# Replacing residues in a nanobody against 4a-hydroxytetrahydrobiopterin dehydratase

The target is 4a-hydroxytetrahydrobiopterin dehydratase from Pichia sorbitophila.

Target sequence: MSMNSNKAVREVLGKGAINELLLKLNYNRKNPTWKLVAYENTNKSGCCLESSLKFRNFSRTWDFLNSVAGVAHKAHHHPTIVTTYNQVSITTTTHDADNQVTMLDILLAEAINHEFDLLKEKQT

Starting nanobody, numbered sequentially along the chain: EVQLVESGGGLVQAGDSLRLSCTASGRTISTRRTAWFRQAPGKEREFVSVITAKFGFTDYADSVRGRFSISADSAKNTVYLQMNSLKPEDTAVYYCAVTRDGAVLQRYYSEEFYHWGQGTQVTVSS

Predicted structure:
């Protein structure tokens, strides 16, 4: 077992590295797409990856959200999800890395993209 | 379904280099985590190296860091393990393995990898 593997995915990414990774994450995609968002919550600054999505209806929204829950559970890394009817906002940050973005967040976003694509294939 | 074929193993002297290849058929490996594991006789399979080619993310076990290098050629659907400065302790059957599409792993346990190749023998004599 390699404990160093866990450290690598939890290393804080610099803004330049995040922007380059976002170019790859978003390449040739209409949905989902992700952006780096800074936030300041009184005492500490941080950042996260954010994606906003709109679905055809409530049923399609929750098909997607249930698949996201499955991915997050297996990854042991959980996003913040805000949803109203057919609209979804998903954010991810690494809290134990001082609320900064790490490779865990990039990989979670990619896994979420994959689930979105799988559901789109099933609808056709 | 993914099928993985390893190649490039052989018998070499300590200090030599070898390059292993893992070629996948079927689904592309660019978005998957592709890993090399190795197993010496009488020992458990141990993690060696991992790559997620899309993001250029690589990682290594401490025992090989600085000596081994993992890379990918997405056009050929192939992952390589360049093994430099080989030691007798590196003697093992080397396996490549992939996760399911979209997998996010915080640890590189063998149980987290879905498809495995049949392995290629590397023997390093002193």
């Amino acid at each position: 077992m390699s404990m160093n593997s866990n450290k690598a995915v939890r290393e804080v990414l610099g803004k330049g590295a995040i922007n380059e990774l976002l170019l790859k994450l978003n390449y040739n995609r209409k949905n989902p797409t992700w952006k780096l968002v800074a936030y300041e919550n009184t005492n500490k600054s941080g950042c996260c990856l954010e994606s906003s999505l709109k679905f055809r209806n409530f049923s399609r929204t929750w098909d997607f959200l249930n698949s996201v829950a499955g991915v997050a559970h297996k990854a042991h890394h959980h996003p913040t999800i805000v949803t109203t009817y057919n609209q979804v906002s998903i954010t991810t940050t690494t809290h134990d890395a001082d609320n900064q973005v790490t490779m865990l967040d990039i990989l979670l976003a990619e896994a979420i993209n994959h689930e979105f694509d799988l559901l789109k294939e099933k609808q056709t | 379904e993914v099928q993985l074929v390893e190649s490039g193993g052989g018998l070499v002297q300590a200090g030599d280099s070898l390059r292993l290849s893992c070629t996948a058929s079927g689904r592309t490996i660019s978005t998957r985590r592709t890993a090399w594991f190795r197993q010496a006789p009488g020992k458990e399979r141990e993690f060696v190296s991992v790559i997620t080619a899309k993001f250029g993310f690589t990682d290594y076990a401490d025992s090989v860091r600085g000596r081994f290098s993992i890379s990918a050629d997405s056009a050929k659907n192939t992952v390589y393990l360049q093994m430099n400065s080989l030691k007798p302790e590196d003697t093992a059957v080397y396996y490549c393995a992939v996760t399911r599409d979209g997998a996010v792993l915080q640890r590189y346990y063998s149980e987290e990898f879905y498809h495995w190749g049949q392995g290629t023998q590397v023997t390093v004599s002193s």

All structures and binding outcomes here are computed predictions, not measurements.

1. The first candidate makes the replacement I29F in CDR1, where Ile29 has no steady contact with the target. The predicted effect is positive, and Phe29 is carried forward. The new ring also stays clear of the target, so contacts do not explain the gain.

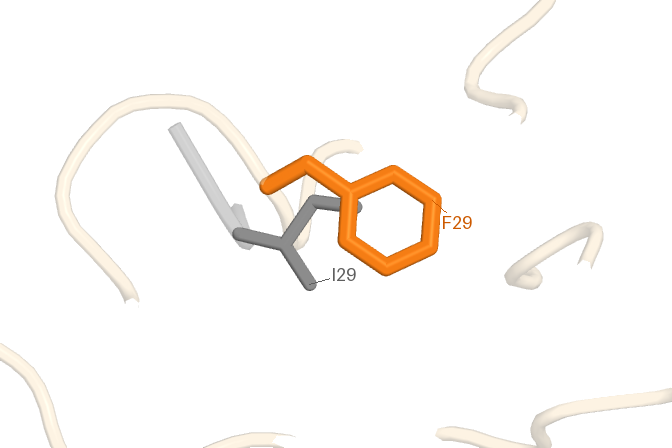
I29F, with no target residue near enough to draw; close-ups show old side chains in gray, new ones in orange and target residues in blue. In every panel, a dashed line is a polar contact in that particular model; the text goes by what most predictions agree on, which may be fewer bonds.

2. Y108R replaces a CDR3 tyrosine that rests against the target's Ser5. This candidate is expected to be a far weaker binder than the best design so far. It cannot be placed on the target with confidence, which suggests that a flexible, charged chain is a poor substitute for the ring.

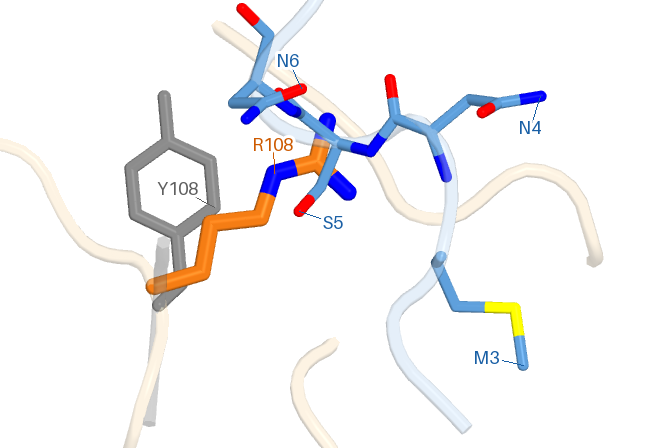
Y108R overlaid on the earlier pose, near target residues Met3 to Asn6.

3. In CDR3, Q106D replaces a glutamine that hydrogen-bonds to the target's Arg10 and the backbone of Ala75 and His76, while lying against Leu104. The candidate underperforms in silico. Asp106 only grazes these residues. Its charge might seem to suit Arg10, but aspartate is shorter and cannot donate hydrogen bonds, probably leaving it unable to sustain the network.

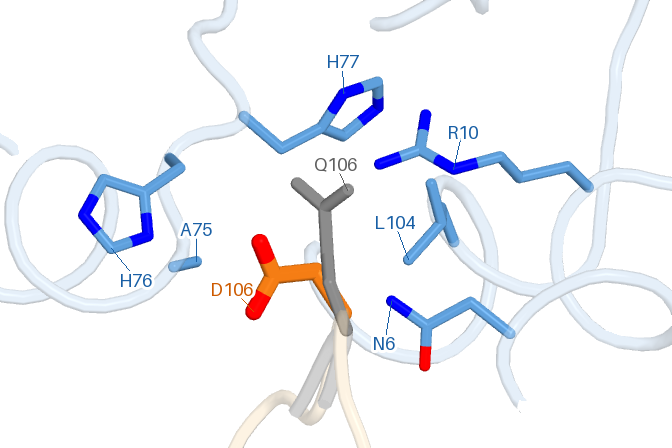
Q106D among the target's Arg10, Ala75, His76 and Leu104.

4. Next come G102Y, A103S and R107N, all in CDR3. Gly102 brushes the target's Ala111 and His114, Ala103 has no steady contact, and Arg107 skims the target's Asn6. The candidate is expected to be a stronger binder, and all three replacements stay. Tyr102 lies against the target's helix at Glu110, Ala111 and His114, while Ser103 and Asn107 make only faint contact. The nanobody's Phe55 also gains a backbone hydrogen bond to target Lys24, and its Val104 reaches target Leu108. Covering more of the helix plausibly helps, though this candidate alone cannot divide the credit.

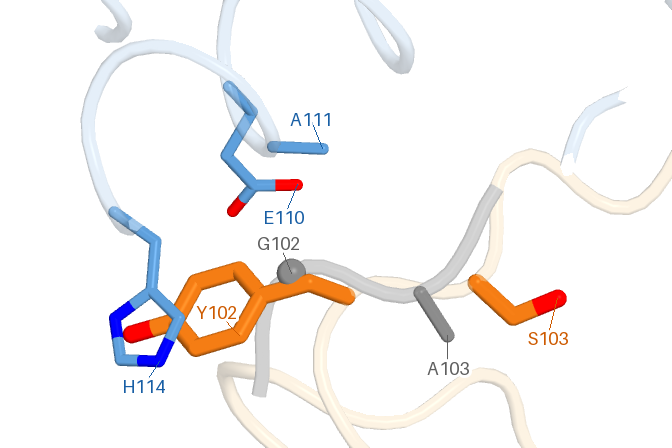
G102Y and A103S beside the target's Glu110, Ala111 and His114.

5. Y108K replaces the tyrosine that now lies against the target's Asn4, Ser5 and Val9. The predicted effect is strongly negative. Lys108 finds no steady partner and the nanobody shifts, losing the salt bridge from its Arg33 to target Glu110 and backbone hydrogen bonds to target Lys24 and Asn4. As with arginine, a long cationic chain seems unable to provide the ring's support.

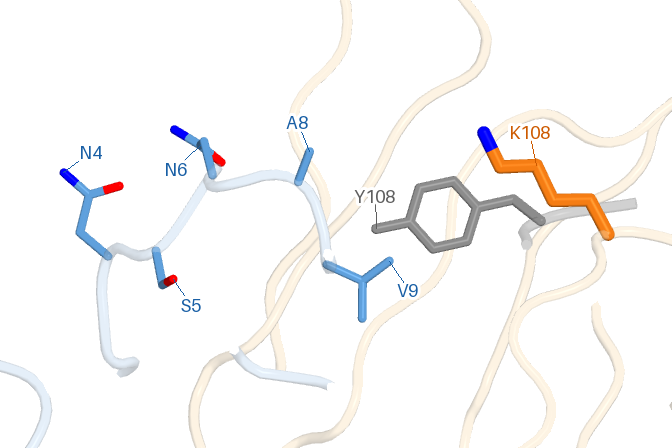
Y108K near the target's Asn4, Ser5 and Val9.

6. F57N replaces a CDR2 ring that covers the target's Ala8, Val9 and Met103. A weaker binder is expected. Asn57 keeps only the Met103 contact, and the backbone hydrogen bond between nanobody Asp62 and target Asn4 disappears. A small polar amide probably covers this hydrophobic patch poorly.

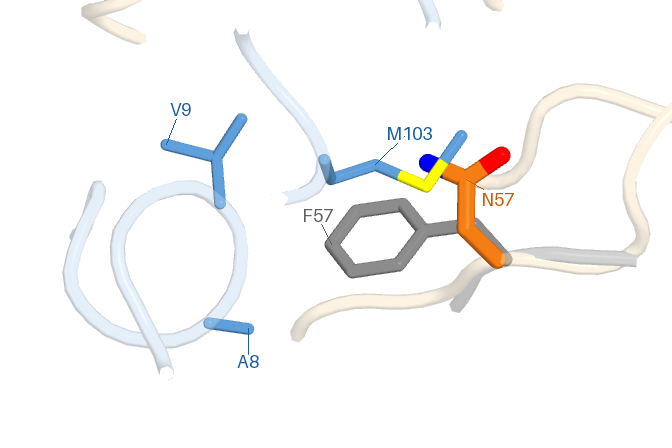
F57N with the target's Ala8, Val9 and Met103.

7. This candidate combines N107T, Y108T and Y109L in CDR3. Tyr108 sits against the target's Asn4, Ser5 and Val9, while Asn107 and Tyr109 lightly touch its Asn6 and Ser5, respectively. It underperforms by a wide margin in silico. The threonines only graze the target, Leu109 has no steady contact, and the pose shifts. New contacts form elsewhere, but the same salt bridge and hydrogen bonds vanish as with Y108K. Losing Tyr108 is a likely contributor, though it is not isolated here.

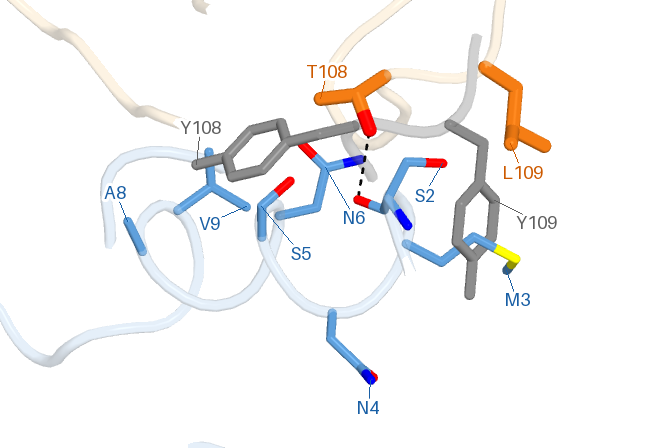
Y108T and Y109L along the target's N-terminal stretch, including Asn4, Ser5 and Val9.

8. T52V replaces a CDR2 threonine that just reaches the target's Leu107. The candidate outperforms the best design so far in silico and takes its place. Val52 touches Leu107 just as lightly. The nanobody's Tyr109 settles against target Asn4, while its Tyr108 leaves target Ser5 and the backbone hydrogen bonds to target Lys24 and Asn4 are lost. Exchanging a hydroxyl for a methyl may suit the hydrophobic neighbor, but the contacts offer no clear explanation.

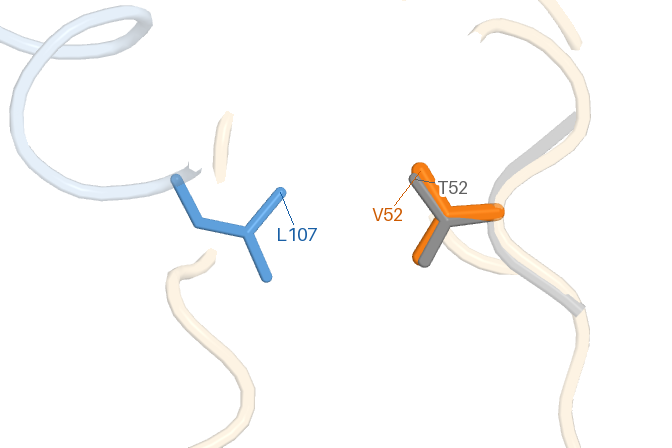
T52V next to the target's Leu107.

9. K54Q and G56D in CDR2 arrive with Y102T in CDR3. Lys54 forms a salt bridge with the target's Glu110, Gly56 has no steady contact, and Tyr102 spans the target's Glu110, Ala111 and His114. Together, their predicted effect is negative. Asp56 gains a salt bridge to target Lys24, but Gln54 offers Glu110 only a hydrogen bond, Thr102 no longer reaches it, and the nanobody's Arg33 loses its bridge to it. The new charge pair apparently cannot make up for the looser hold on Glu110.

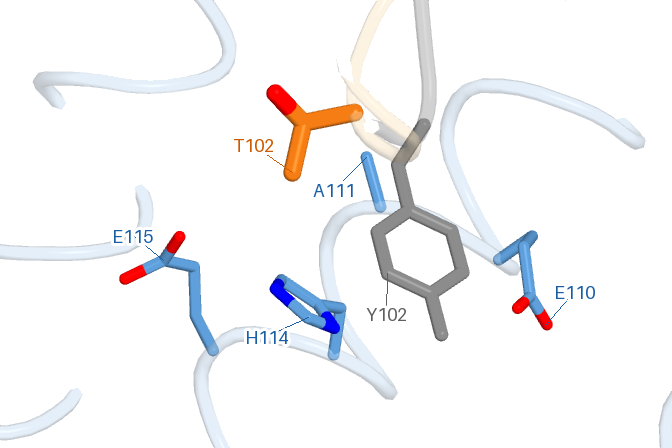
Y102T beside the target's Glu110, Ala111 and His114.

10. L105Q replaces a CDR3 leucine that leans on the target's Leu107. The expected result is a much weaker binder. Gln105 instead hydrogen-bonds to the backbone of target Lys74, while the nanobody's Arg33 and Tyr102 both lose hold of target Glu110. Trading a hydrophobic contact for a polar one may pull the loop out of position.

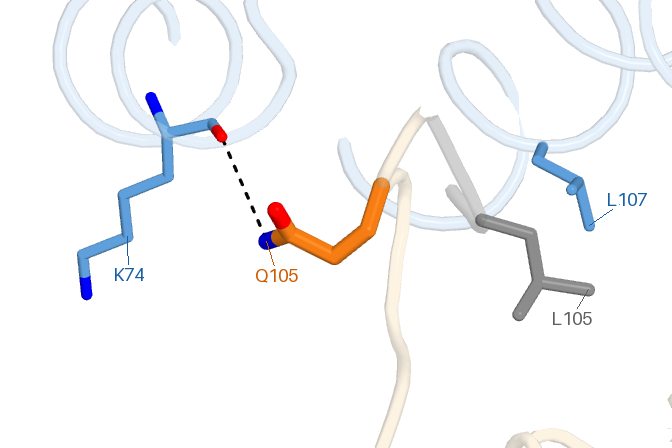
L105Q with the target's Lys74 and Leu107.

11. Here F55M and F57V join Q106D. In CDR2, Phe55 nestles among the target's Leu21, Lys24, Leu25, Met103, Ile106, Leu107 and Glu110. Phe57 covers target Ala8, Val9 and Met103, and Gln106 bonds to target Arg10, Ala75 and His76. The predicted effect is severely negative. No reliable pose emerges, perhaps because the aromatic and polar anchors go at once, although their shares cannot be separated.

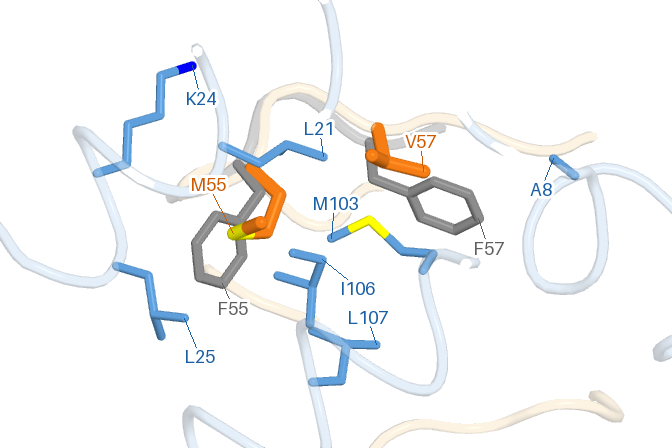
F55M and F57V overlaid on the earlier pose, near the target's Ala8, Leu21, Leu25, Met103 and Leu107.

12. Y102G restores the original glycine in place of the ring lying across the target's Glu110, Ala111 and His114. In silico, the candidate underperforms. Gly102 merely brushes target Val71, Ala75 and Ala111, and the nanobody's Arg33 loses its salt bridge. This single replacement shows that Tyr102 itself contributes to the prediction, probably by covering the helix.

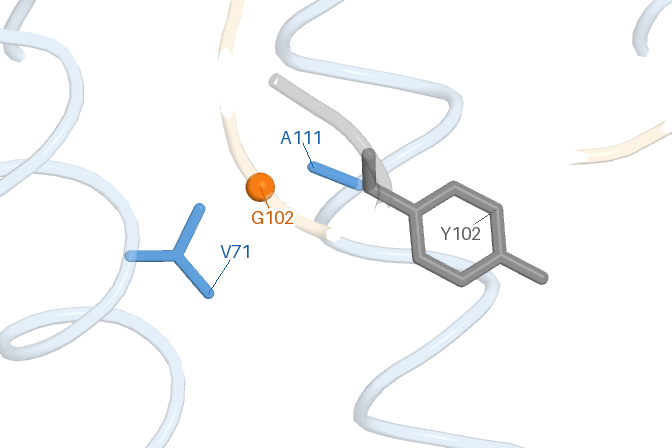
Y102G near the target's Val71 and Ala111, with the earlier nanobody overlaid on the new pose.

13. V52L and F55L in CDR2 are paired with R100K in CDR3. Val52 skims the target's Leu107, Phe55 fills the hydrophobic patch around target Leu21, Leu25 and Ile106, and Arg100 has no steady contact. The candidate is expected to bind far more weakly. Leu52 meets Leu107 more fully and Lys100 stays clear, but Leu55 has only Leu21 and a backbone hydrogen bond to target Lys24. The nanobody's Lys54 also loses its salt bridge. Underfilling the Phe55 site is the likeliest cause, though other replacements are involved.

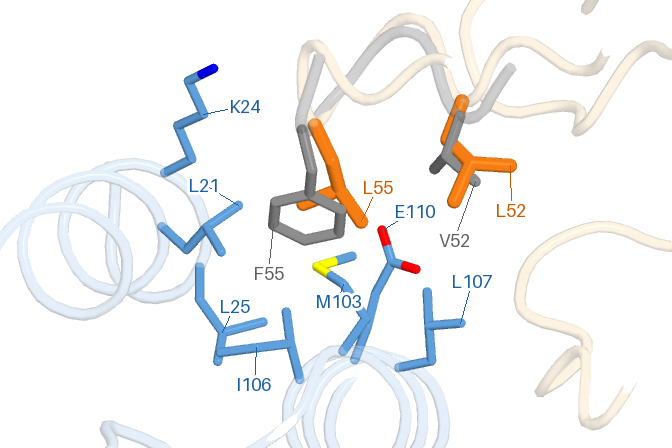
F55L and V52L with the target's Leu21, Lys24, Leu25, Ile106 and Leu107.

14. Y102Q puts a flexible amide where the tyrosine meets the target's Glu110, Ala111 and His114. It underperforms heavily in silico. The complex has no dependable pose, which fits a preference for a broad ring here but leaves unexplained why glutamine fares worse than glycine.

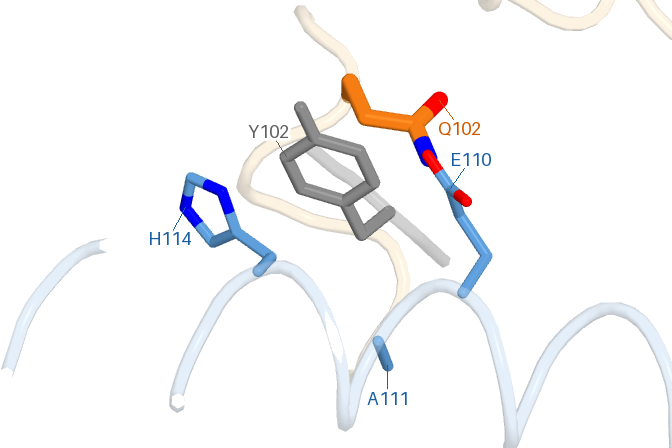
Y102Q near the target's Glu110, Ala111 and His114.

15. Y109F removes the hydroxyl from a CDR3 tyrosine resting on the target's Asn4. The predicted effect is about neutral, and Tyr109 stays. Phe109 only grazes target Ser2 and Asn4, so neither the hydroxyl nor close contact there seems to matter much.

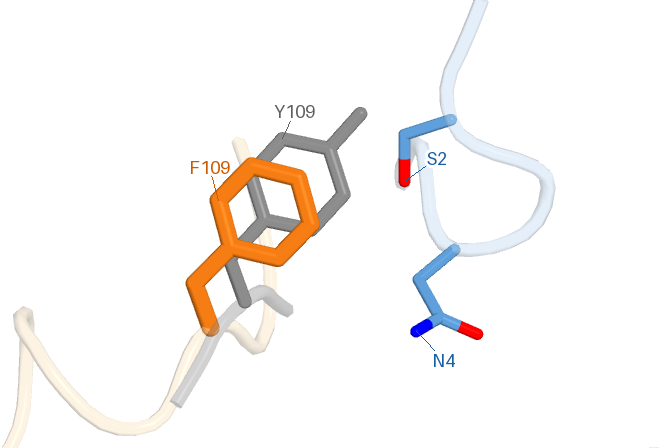
Y109F beside the target's Ser2 and Asn4.

16. L105P puts proline in place of the leucine touching the target's Leu107. This is expected to give a weaker binder. Pro105 makes only slight contact with target Leu104, and the nanobody's Tyr109 leaves target Asn4. Proline probably lacks leucine's reach and may also constrain the loop.

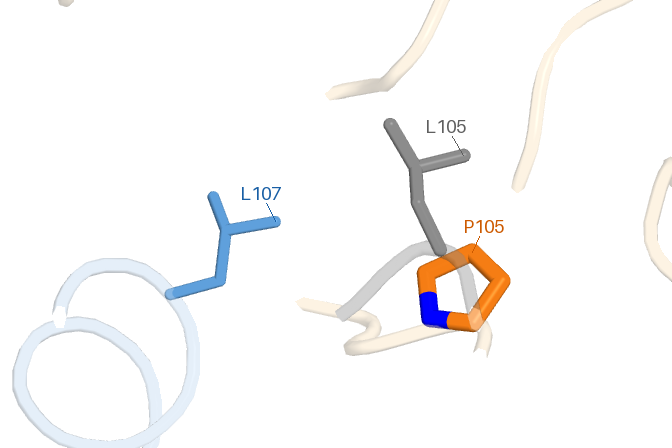
L105P near the target's Leu107.

17. Y102D, L105Y and N107L all fall in CDR3. Tyr102 covers the target's Glu110, Ala111 and His114, Leu105 contacts its Leu107, and Asn107 brushes its Asn4. The predicted effect is large and negative. Tyr105 makes broad contact and hydrogen-bonds to the backbone of target Leu107 and Leu108, while the new leucine makes only light contact. However, Asp102 sits near the like-charged target Glu115, the pose shifts, and the nanobody's Gln106 loses its bonds to target Arg10 and His76. Repulsion and the disrupted network probably outweigh the added contact.

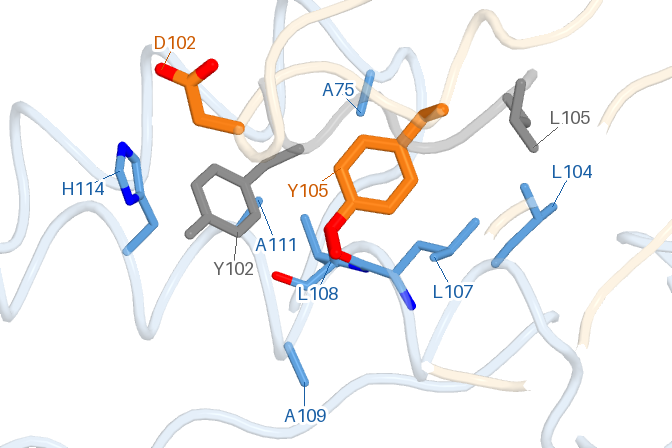
L105Y and Y102D with the target's Ala75, Leu107, Leu108, Ala111 and His114.

The best design overall is candidate 8, carrying I29F, T52V, G102Y, A103S and R107N. It is expected to be a far stronger binder than the start, and its interface is modelled with confidence.

Final sequence: EVQLVESGGGLVQAGDSLRLSCTASGRTFSTRRTAWFRQAPGKEREFVSVIVAKFGFTDYADSVRGRFSISADSAKNTVYLQMNSLKPEDTAVYYCAVTRDYSVLQNYYSEEFYHWGQGTQVTVSS

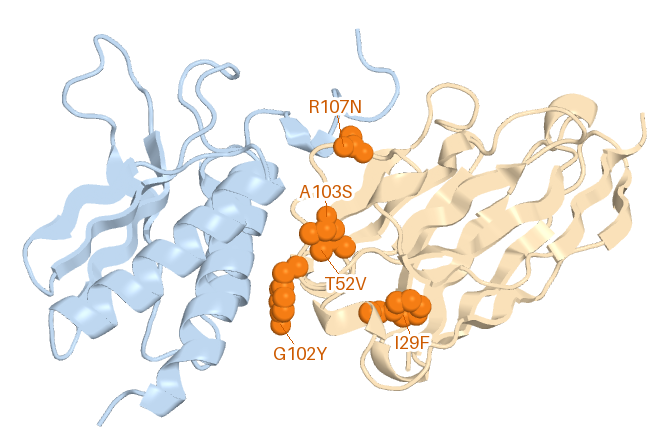
The final complex, with the target in pale blue, the nanobody in pale orange and the replaced side chains as orange spheres.

For this target, the predictions favor aromatic rings over its helical surfaces: Phe55 among target Leu21, Leu25, Ile106 and Leu107, Phe57 over Ala8, Val9 and Met103, and Tyr102 along Glu110, Ala111 and His114. The nanobody's Val104 and Leu105 add hydrophobic contact around target Leu107, and valine is preferred to threonine at position 52.

The favored polar contacts are specific. Gln106 has the reach and hydrogen-bonding groups for target Arg10 and the Ala75 and His76 backbone, while Arg33 and Lys54 pair with target Glu110. Phe29 is favored without touching the target. Tyr108 is worth keeping despite its reduced contact in the final model, whereas position 109 tolerates phenylalanine.

The predictions argue against shrinking the rings at nanobody positions 55, 57 and 102, and against aspartate at 106, lysine or arginine at 108, and glutamine or proline at 105. Candidates that gain new contacts while disturbing the established ones generally rank lower.